# Refining a minibinder against a toxin

Target toxin, possibly a single domain of it: MIGYVLTRAAQADLDGIWDYSELTWSEDQAERYVAAIRDTCLALANGEKTGRPADRFRQGYYRQAIGSHFIFYKITEDGLIQVMRILHQRMDVASRLGKK

Starting minibinder: SRRAYLERLGILVVELTAQEDLNLYAYMLDSAEEGDPGDATFVAEELERLFGVSDEVRDAYRRFRASDSDADHRALVALLYQAIRDAAARLRQ

This is the structural model for those sequences.
């Protein structure tokens, strides 16, 4: 059974989470944290966890907290979990568009 | 190593359409009106990266970043909904 897939953007998010965790703490901590994110994705796919749904305006879109991040995902008509993004709960926007 | 570890996980990766990205961003704007204004700034940054944004959007982003006011937040969100609609229209052409 195919449980979940990542978009290319979500894969890039996960790569960045690893890199930040490794720099900030350690490679072992990066492995544990990324594994926890993966286990959360599996739990969503298995029905063991259910994220917060959008209101009725955006049916099929959800978010699930894990550690310091939200997993943003959608459920396809076939029941596949598509992980769209994995974003920090408090985004630091000073380093992005229009910084100054 | 990150590469070795991620390869061991065997995670499948897929490409989604640009319209599916826009749908997610609209979802995040809906949430920003109820919650964290950080969602609006993230959506602005993603629209710039994927499609480019107008000077009007860029100016509204900068004003909200400087003021952190509810009025500037609402102005930015309104412009971002329009930018999403404009991007969606371009995809249909």
């Amino acid at each position: 059974m195919i449980g979940y897939v990542l978009t290319r953007a979500a894969q890039a998010d996960l790569d960045g989470i690893w890199d930040y965790s490794e720099l900030t703490w350690s490679e072992d901590q990066a492995e544990r944290y990324v594994a926890a994110i993966r286990d959360t994705c599996l739990a969503l796919a298995n029905g063991e966890k259910t994220g917060r749904p959008a209101d009725r305006f955006r049916q099929g879109y959800y978010r699930q907290a894990i550690g310091s991040h939200f997993i943003f995902y959608k459920i396809t008509e076939d029941g596949l979990i598509q992980v769209m993004r994995i974003l920090h709960q408090r985004m630091d926007v000073a380093s992005r568009l229009g910084k100054k | 190593s990150r590469r070795a570890y991620l390869e061991r996980l065997g995670i499948l990766v897929v490409e989604l359409t640009a319209q599916e990205d826009l749908n997610l961003y609209a979802y995040m704007l809906d949430s920003a009106e109820e919650g964290d204004p950080g969602d609006a700034t993230f959506v602005a940054e993603e629209l710039e990266r994927l499609f480019g944004v107008s000077d009007e959007v860029r100016d509204a982003y900068r004003r909200f970043r400087a003021s952190d006011s509810d009025a500037d937040h609402r102005a930015l969100v309104a412009l971002l909904y329009q930018a999403i609609r404009d991007a969606a229209a371009r995809l249909r052409q």

The binder's first helix lies against the target's Trp18 and Val34, and the following loop pairs its backbone with the target strand around Leu6. Helices 2 and 3 cover the target's hydrophobic Phe72, Met84 and Leu87, bordered by basic side chains.

All structures and binding outcomes here are predictions, with no measurements behind them. Each candidate is built on the best design so far, called the template, and compared with it. Mutations always refer to the binder.

## Val13 to His and Leu24 to Pro

Val13, in the loop, touches the target's Arg8 and Gln11, while Leu24, in helix 2, rests on its Tyr61, Phe72, Met84 and Arg85. With His13 and Pro24, the binder is predicted to bind less tightly. No reliable pose emerges. Proline may disrupt the helix, but the two effects cannot be separated.

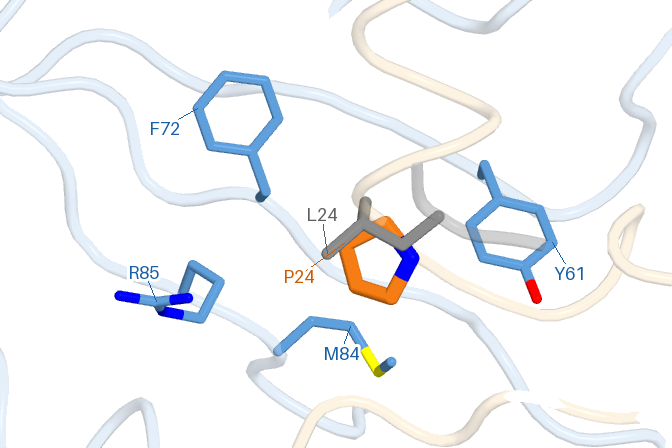
Leu24 to Pro on the template's pose, with the old side chain gray, the new one orange, and target Tyr61, Phe72, Met84 and Arg85 blue. Each close-up shows one of several predicted models, with close polar atoms joined by dashes; the discussion ignores those that don't recur across predictions.

## Asp39 to Tyr

Asp39, in helix 3, forms a salt bridge with target Arg63. Carrying Tyr39, the binder forms a stronger predicted interaction and becomes the template. The tyrosine lies against the target's Phe72, Leu87 and Met91 and hydrogen-bonds to its His88 backbone. Covering this hydrophobic patch probably outweighs the lost charge pair.

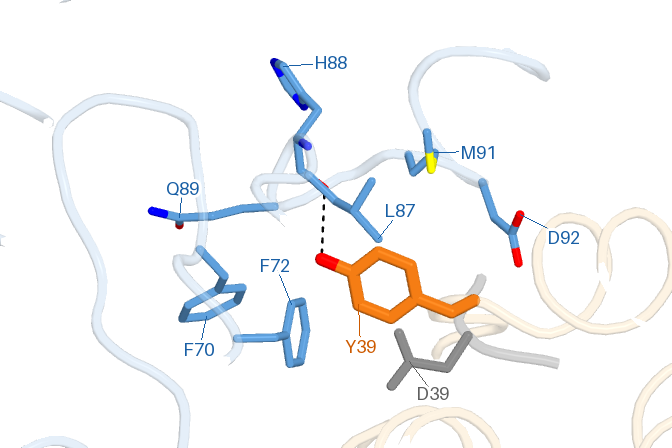
Asp39 to Tyr, with target Phe72, Leu87, His88 and Met91.

## Glu20 to Ile

Glu20, in helix 2, pairs with target Lys74. In the presence of Ile20, predicted binding is greatly diminished. The complex cannot be modelled confidently, perhaps because isoleucine leaves the lysine without a charged partner.

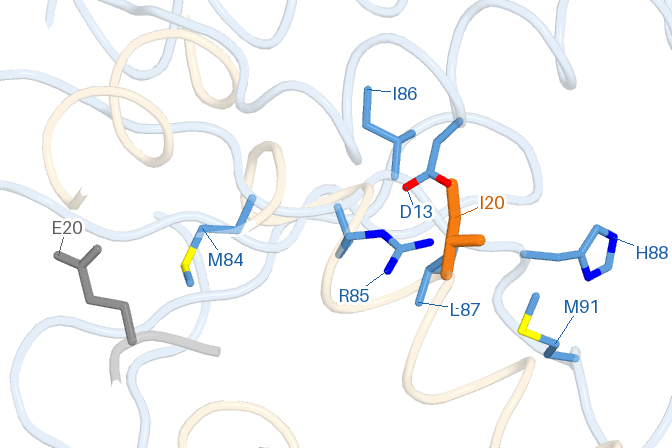
Glu20 to Ile on the template's pose, with target Met84, Arg85 and Leu87.

## Leu24 to Asn

Leu24 sits against the target's Phe72, Met84 and Arg85. With Asn24, the binder is expected to bind far less tightly. No dependable pose results; a polar amide is probably costly to bury on this largely nonpolar surface.

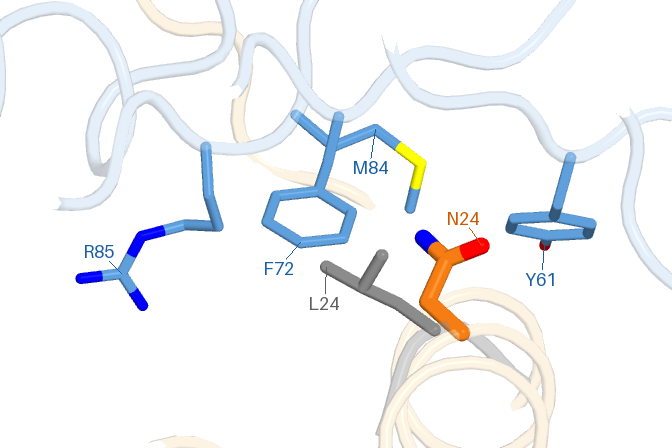
Leu24 to Asn on the template's pose, with target Tyr61, Phe72, Met84 and Arg85.

## Leu12 to Arg

Leu12, in the loop, touches target Val5 and pairs backbones with target Leu6. Carrying Arg12, the binder forms a stronger modelled interaction, and the mutation is kept. Arginine preserves both contacts, while binder Tyr27 gains a hydrogen bond to the target's Arg63 backbone. The local contacts do not explain the improvement.

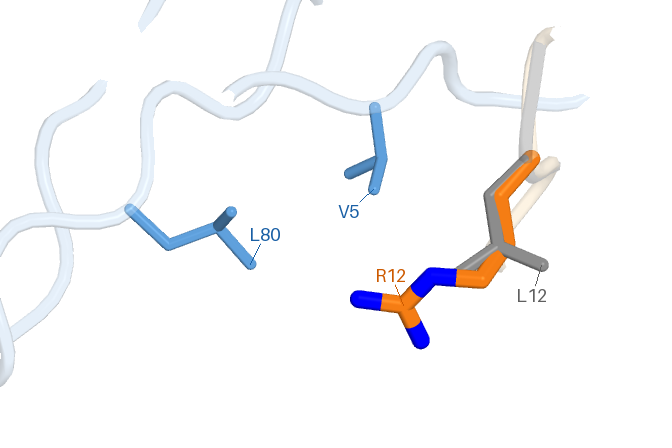
Leu12 to Arg, with target Val5 and Leu80.

## Tyr27 to Gln

Tyr27, in helix 2, nestles among the target's Pro53, Ala54, Tyr61, Tyr62, Arg63 and Phe72, hydrogen-bonding to its Arg52 and Arg63 backbones. In the presence of Gln27, computed binding is diminished. Glutamine touches only target Phe57, the pose shifts, and binder Leu24 leaves target Phe72. The ring likely holds helix 2 in place.

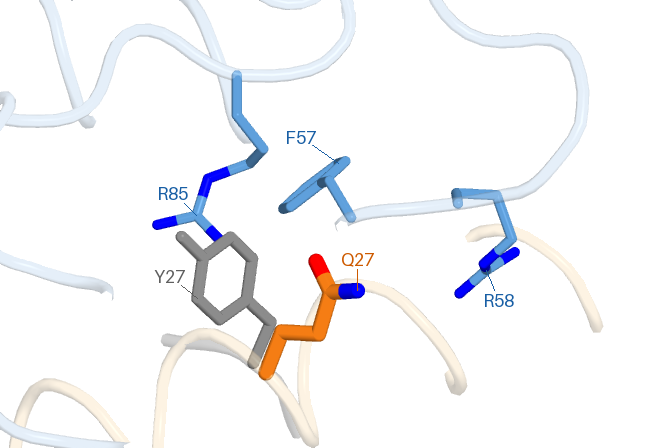
Tyr27 to Gln, with the template laid onto the new pose beside target Phe57, Arg58 and Arg85.

## Asp30 to Val and Ser31 to Arg

In helix 2, Asp30 has no persistent partner in this template, and Ser31 hydrogen-bonds to target Arg63. With Val30 and Arg31, the binder is predicted to bind far less tightly. Its placement is uncertain. Arg31 may repel the target's arginine, though either mutation could be responsible.

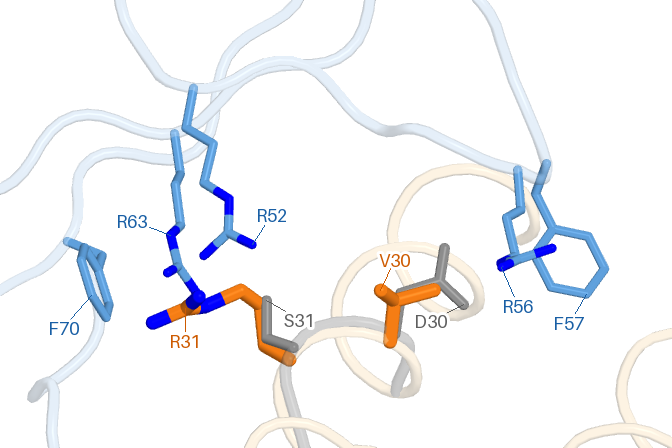
Asp30 to Val and Ser31 to Arg on the template's pose, with target Arg52, Phe57 and Arg63.

## Asn23 to Asp

Asn23, in helix 2, touches and hydrogen-bonds to target Tyr61. Carrying Asp23, the binder forms a weaker predicted interaction than the template. Both contacts survive, but others fade, including binder Met28 against target Arg85. Why the added charge hurts is unclear.

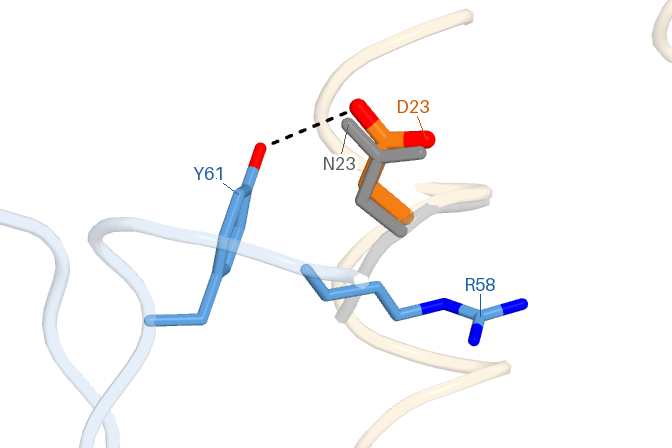
Asn23 to Asp, with target Arg58 and Tyr61.

## Tyr25 to Asp

Tyr25, in helix 2, only grazes target Arg85. In the presence of Asp25, modelled binding falls sharply, with no trustworthy pose. So slight a contact cannot explain this; the ring may instead support the binder's own fold.

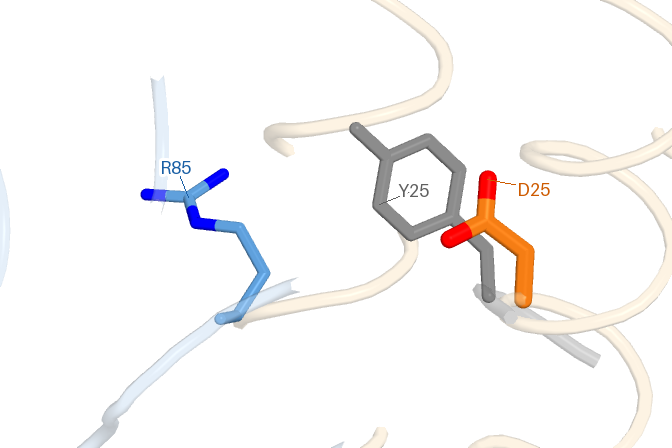
Tyr25 to Asp on the template's pose, with target Arg85.

## Leu16 to Ala

Leu16, in the loop, rests on target Thr7 and Met84. With Ala16, the binder is predicted to bind more tightly and becomes the template. Alanine keeps both contacts, and binder Glu20 gains packing against the target's Lys74 and hydrogen bonds to its Tyr61 and Gln82. A smaller side chain may let helix 2 settle closer.

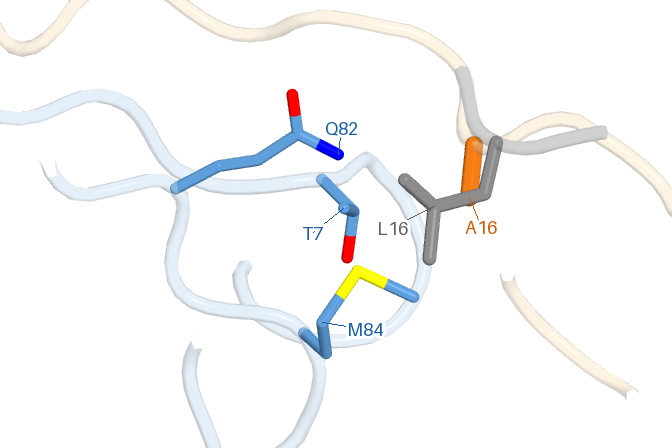
Leu16 to Ala, with target Thr7, Gln82 and Met84.

## Asp21 to Tyr

Asp21, in helix 2, brushes target Met84. Carrying Tyr21, the binder roughly matches the template in predicted affinity, so the template stays. The ring reaches target Ala9 and Met84, but losses elsewhere, such as binder Val14 against target Thr7, may offset this.

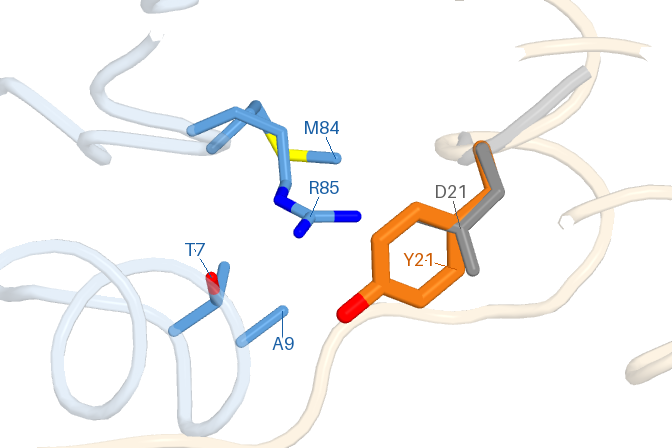
Asp21 to Tyr, with target Thr7, Ala9 and Met84.

## Asp68 to Arg

Asp68, in the loop after helix 4, forms a salt bridge with target Arg96. In the presence of Arg68, computed binding appears unaffected, and the template stands. Arginine pairs with target Asp92 instead, apparently an even trade.

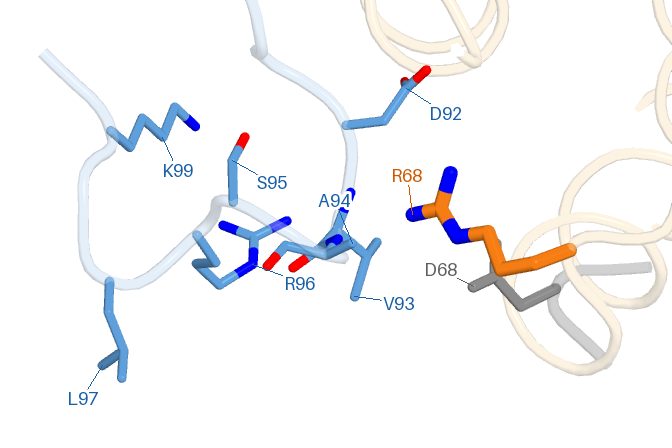
Asp68 to Arg, with target Asp92, Val93 and Arg96.

## Asp68 to Glu

Asp68 leans on target Arg96 as well as pairing with its charge. With Glu68, the binder is expected to bind about as tightly, and Asp68 stays. Glutamate retains the salt bridge, so its extra length seems to matter little.

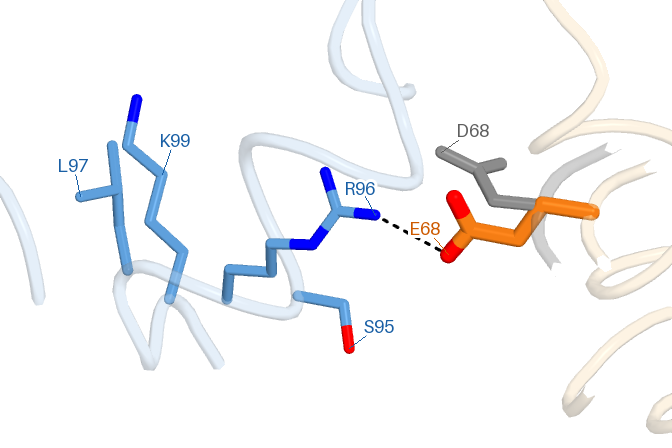
Asp68 to Glu, with target Ser95, Arg96 and Lys99.

## Glu33 to Lys and Asp68 to Pro

Glu33, in helix 2, makes no lasting target contact, while Asp68 pairs with target Arg96. Carrying Lys33 and Pro68, the binder forms a modelled interaction comparable to the template's, and neither is kept. Neither new residue steadily engages the target, suggesting that this salt bridge is dispensable.

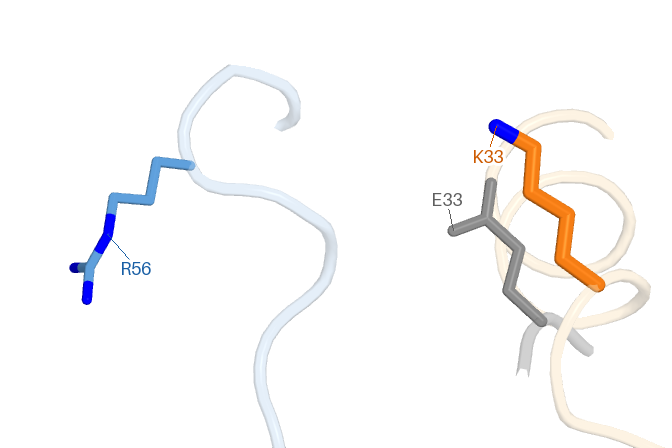
Glu33 to Lys, with target Arg56.

## Asp30 to Trp

In the current template, Asp30 forms a salt bridge with target Arg58. In the presence of Trp30, predicted binding is essentially unchanged, and the template remains. Tryptophan lies against target Arg52 and Ala54, perhaps compensating for the lost charge pair.

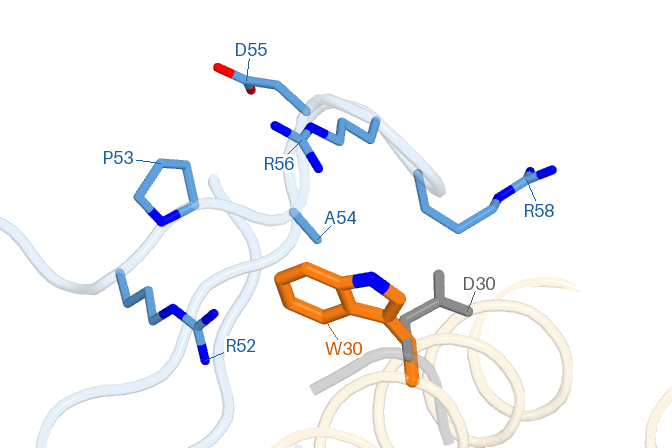
Asp30 to Trp, with target Arg52, Ala54 and Arg58.

## Ser67 to Trp

Ser67, in helix 4, scarcely reaches target Lys99. With Trp67, the binder is predicted to bind about as tightly, and the mutation is set aside. The ring finds no stable partner on the target, which probably explains the indifference.

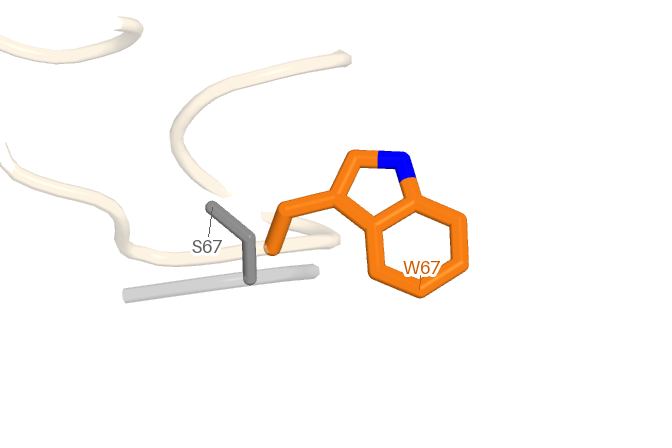
Ser67 to Trp, with no target residue near enough to draw.

## Phe42 to Tyr

Phe42, in helix 3, contacts the target's Arg85, Leu87 and Met91. Carrying Tyr42, the binder about matches the template in computed affinity, so Phe42 stays. Tyrosine hydrogen-bonds to the arginine and keeps the other contacts, but binder Met28 loses target Arg85 and Leu87, possibly cancelling any gain.

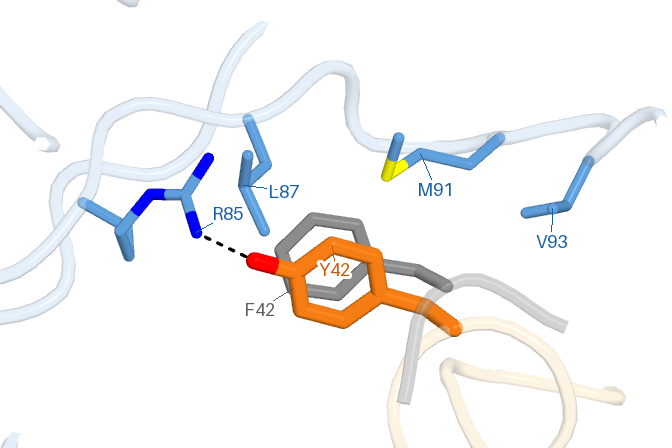
Phe42 to Tyr, with target Arg85, Leu87 and Met91.

## Asp36 to Met and Asp68 to Arg

Asp36, in the loop before helix 3, has no regular target partner, and Asp68 pairs with target Arg96. In the presence of Met36 and Arg68, predicted binding is enhanced, and both are kept. Met36 meets target Phe70, as does binder Tyr39, while Arg68 pairs with the target's Asp92 and touches its Val93. Since Arg68 alone makes little difference, the gain probably depends on Met36, by itself or together with Arg68.

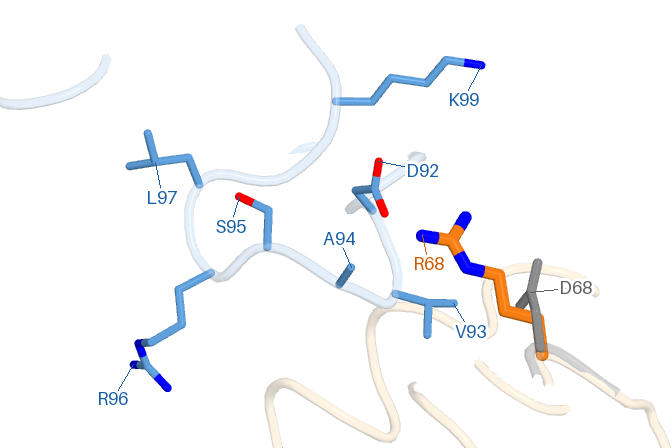
Asp68 to Arg in the double mutant, with target Asp92, Val93 and Arg96.

## The resulting design

The best candidate combines Leu12 to Arg, Leu16 to Ala, Asp36 to Met, Asp39 to Tyr and Asp68 to Arg. Its predicted binding is far better than that of the starting design, and its interface is modelled with confidence.

Final sequence: SRRAYLERLGIRVVEATAQEDLNLYAYMLDSAEEGMPGYATFVAEELERLFGVSDEVRDAYRRFRASRSDADHRALVALLYQAIRDAAARLRQ

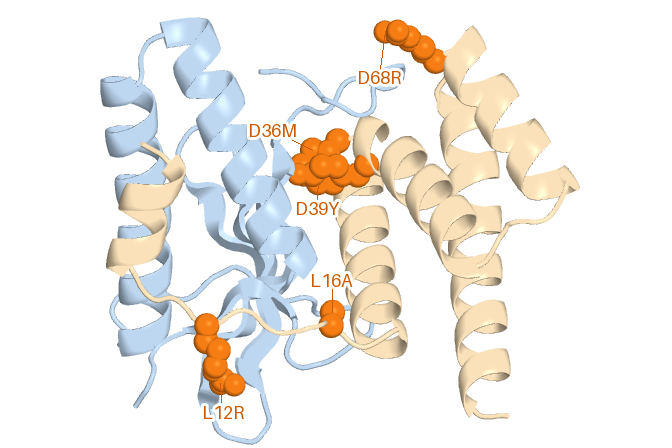
The final complex, with the target pale blue, the binder pale orange and the mutated side chains as orange spheres.

## What this target wants from a binder

The predictions favor a hydrophobic core over the target's Phe72, Met84, Leu87 and Met91. On the binder, this means a nonpolar leucine at 24, tyrosines at 27 and 39 that both pack and hydrogen-bond to the target backbone, and Phe or Tyr at 42. Methionine at 36, tested only alongside Arg68, extends the coverage to target Phe70.

Around that core, the favored designs keep Glu20 opposite target Lys74, a neutral Asn23, and Ser31 beside target Arg63. Their loop pairs with the target through the backbone at 12 and 14, with arginine preferred to leucine at 12 and alanine preferred to leucine at 16. Binder positions 21, 30, 67 and 68 tolerate the single mutations tried, so a new peripheral contact need not improve predicted affinity.

The predictions argue against a polar residue at binder position 24, losing the ring at 27, a hydrophobic replacement for Glu20, and aspartate at 23 or 25, even though Tyr25 hardly meets the target. Pro24 and Arg31 also look risky, although each is tested only together with another mutation.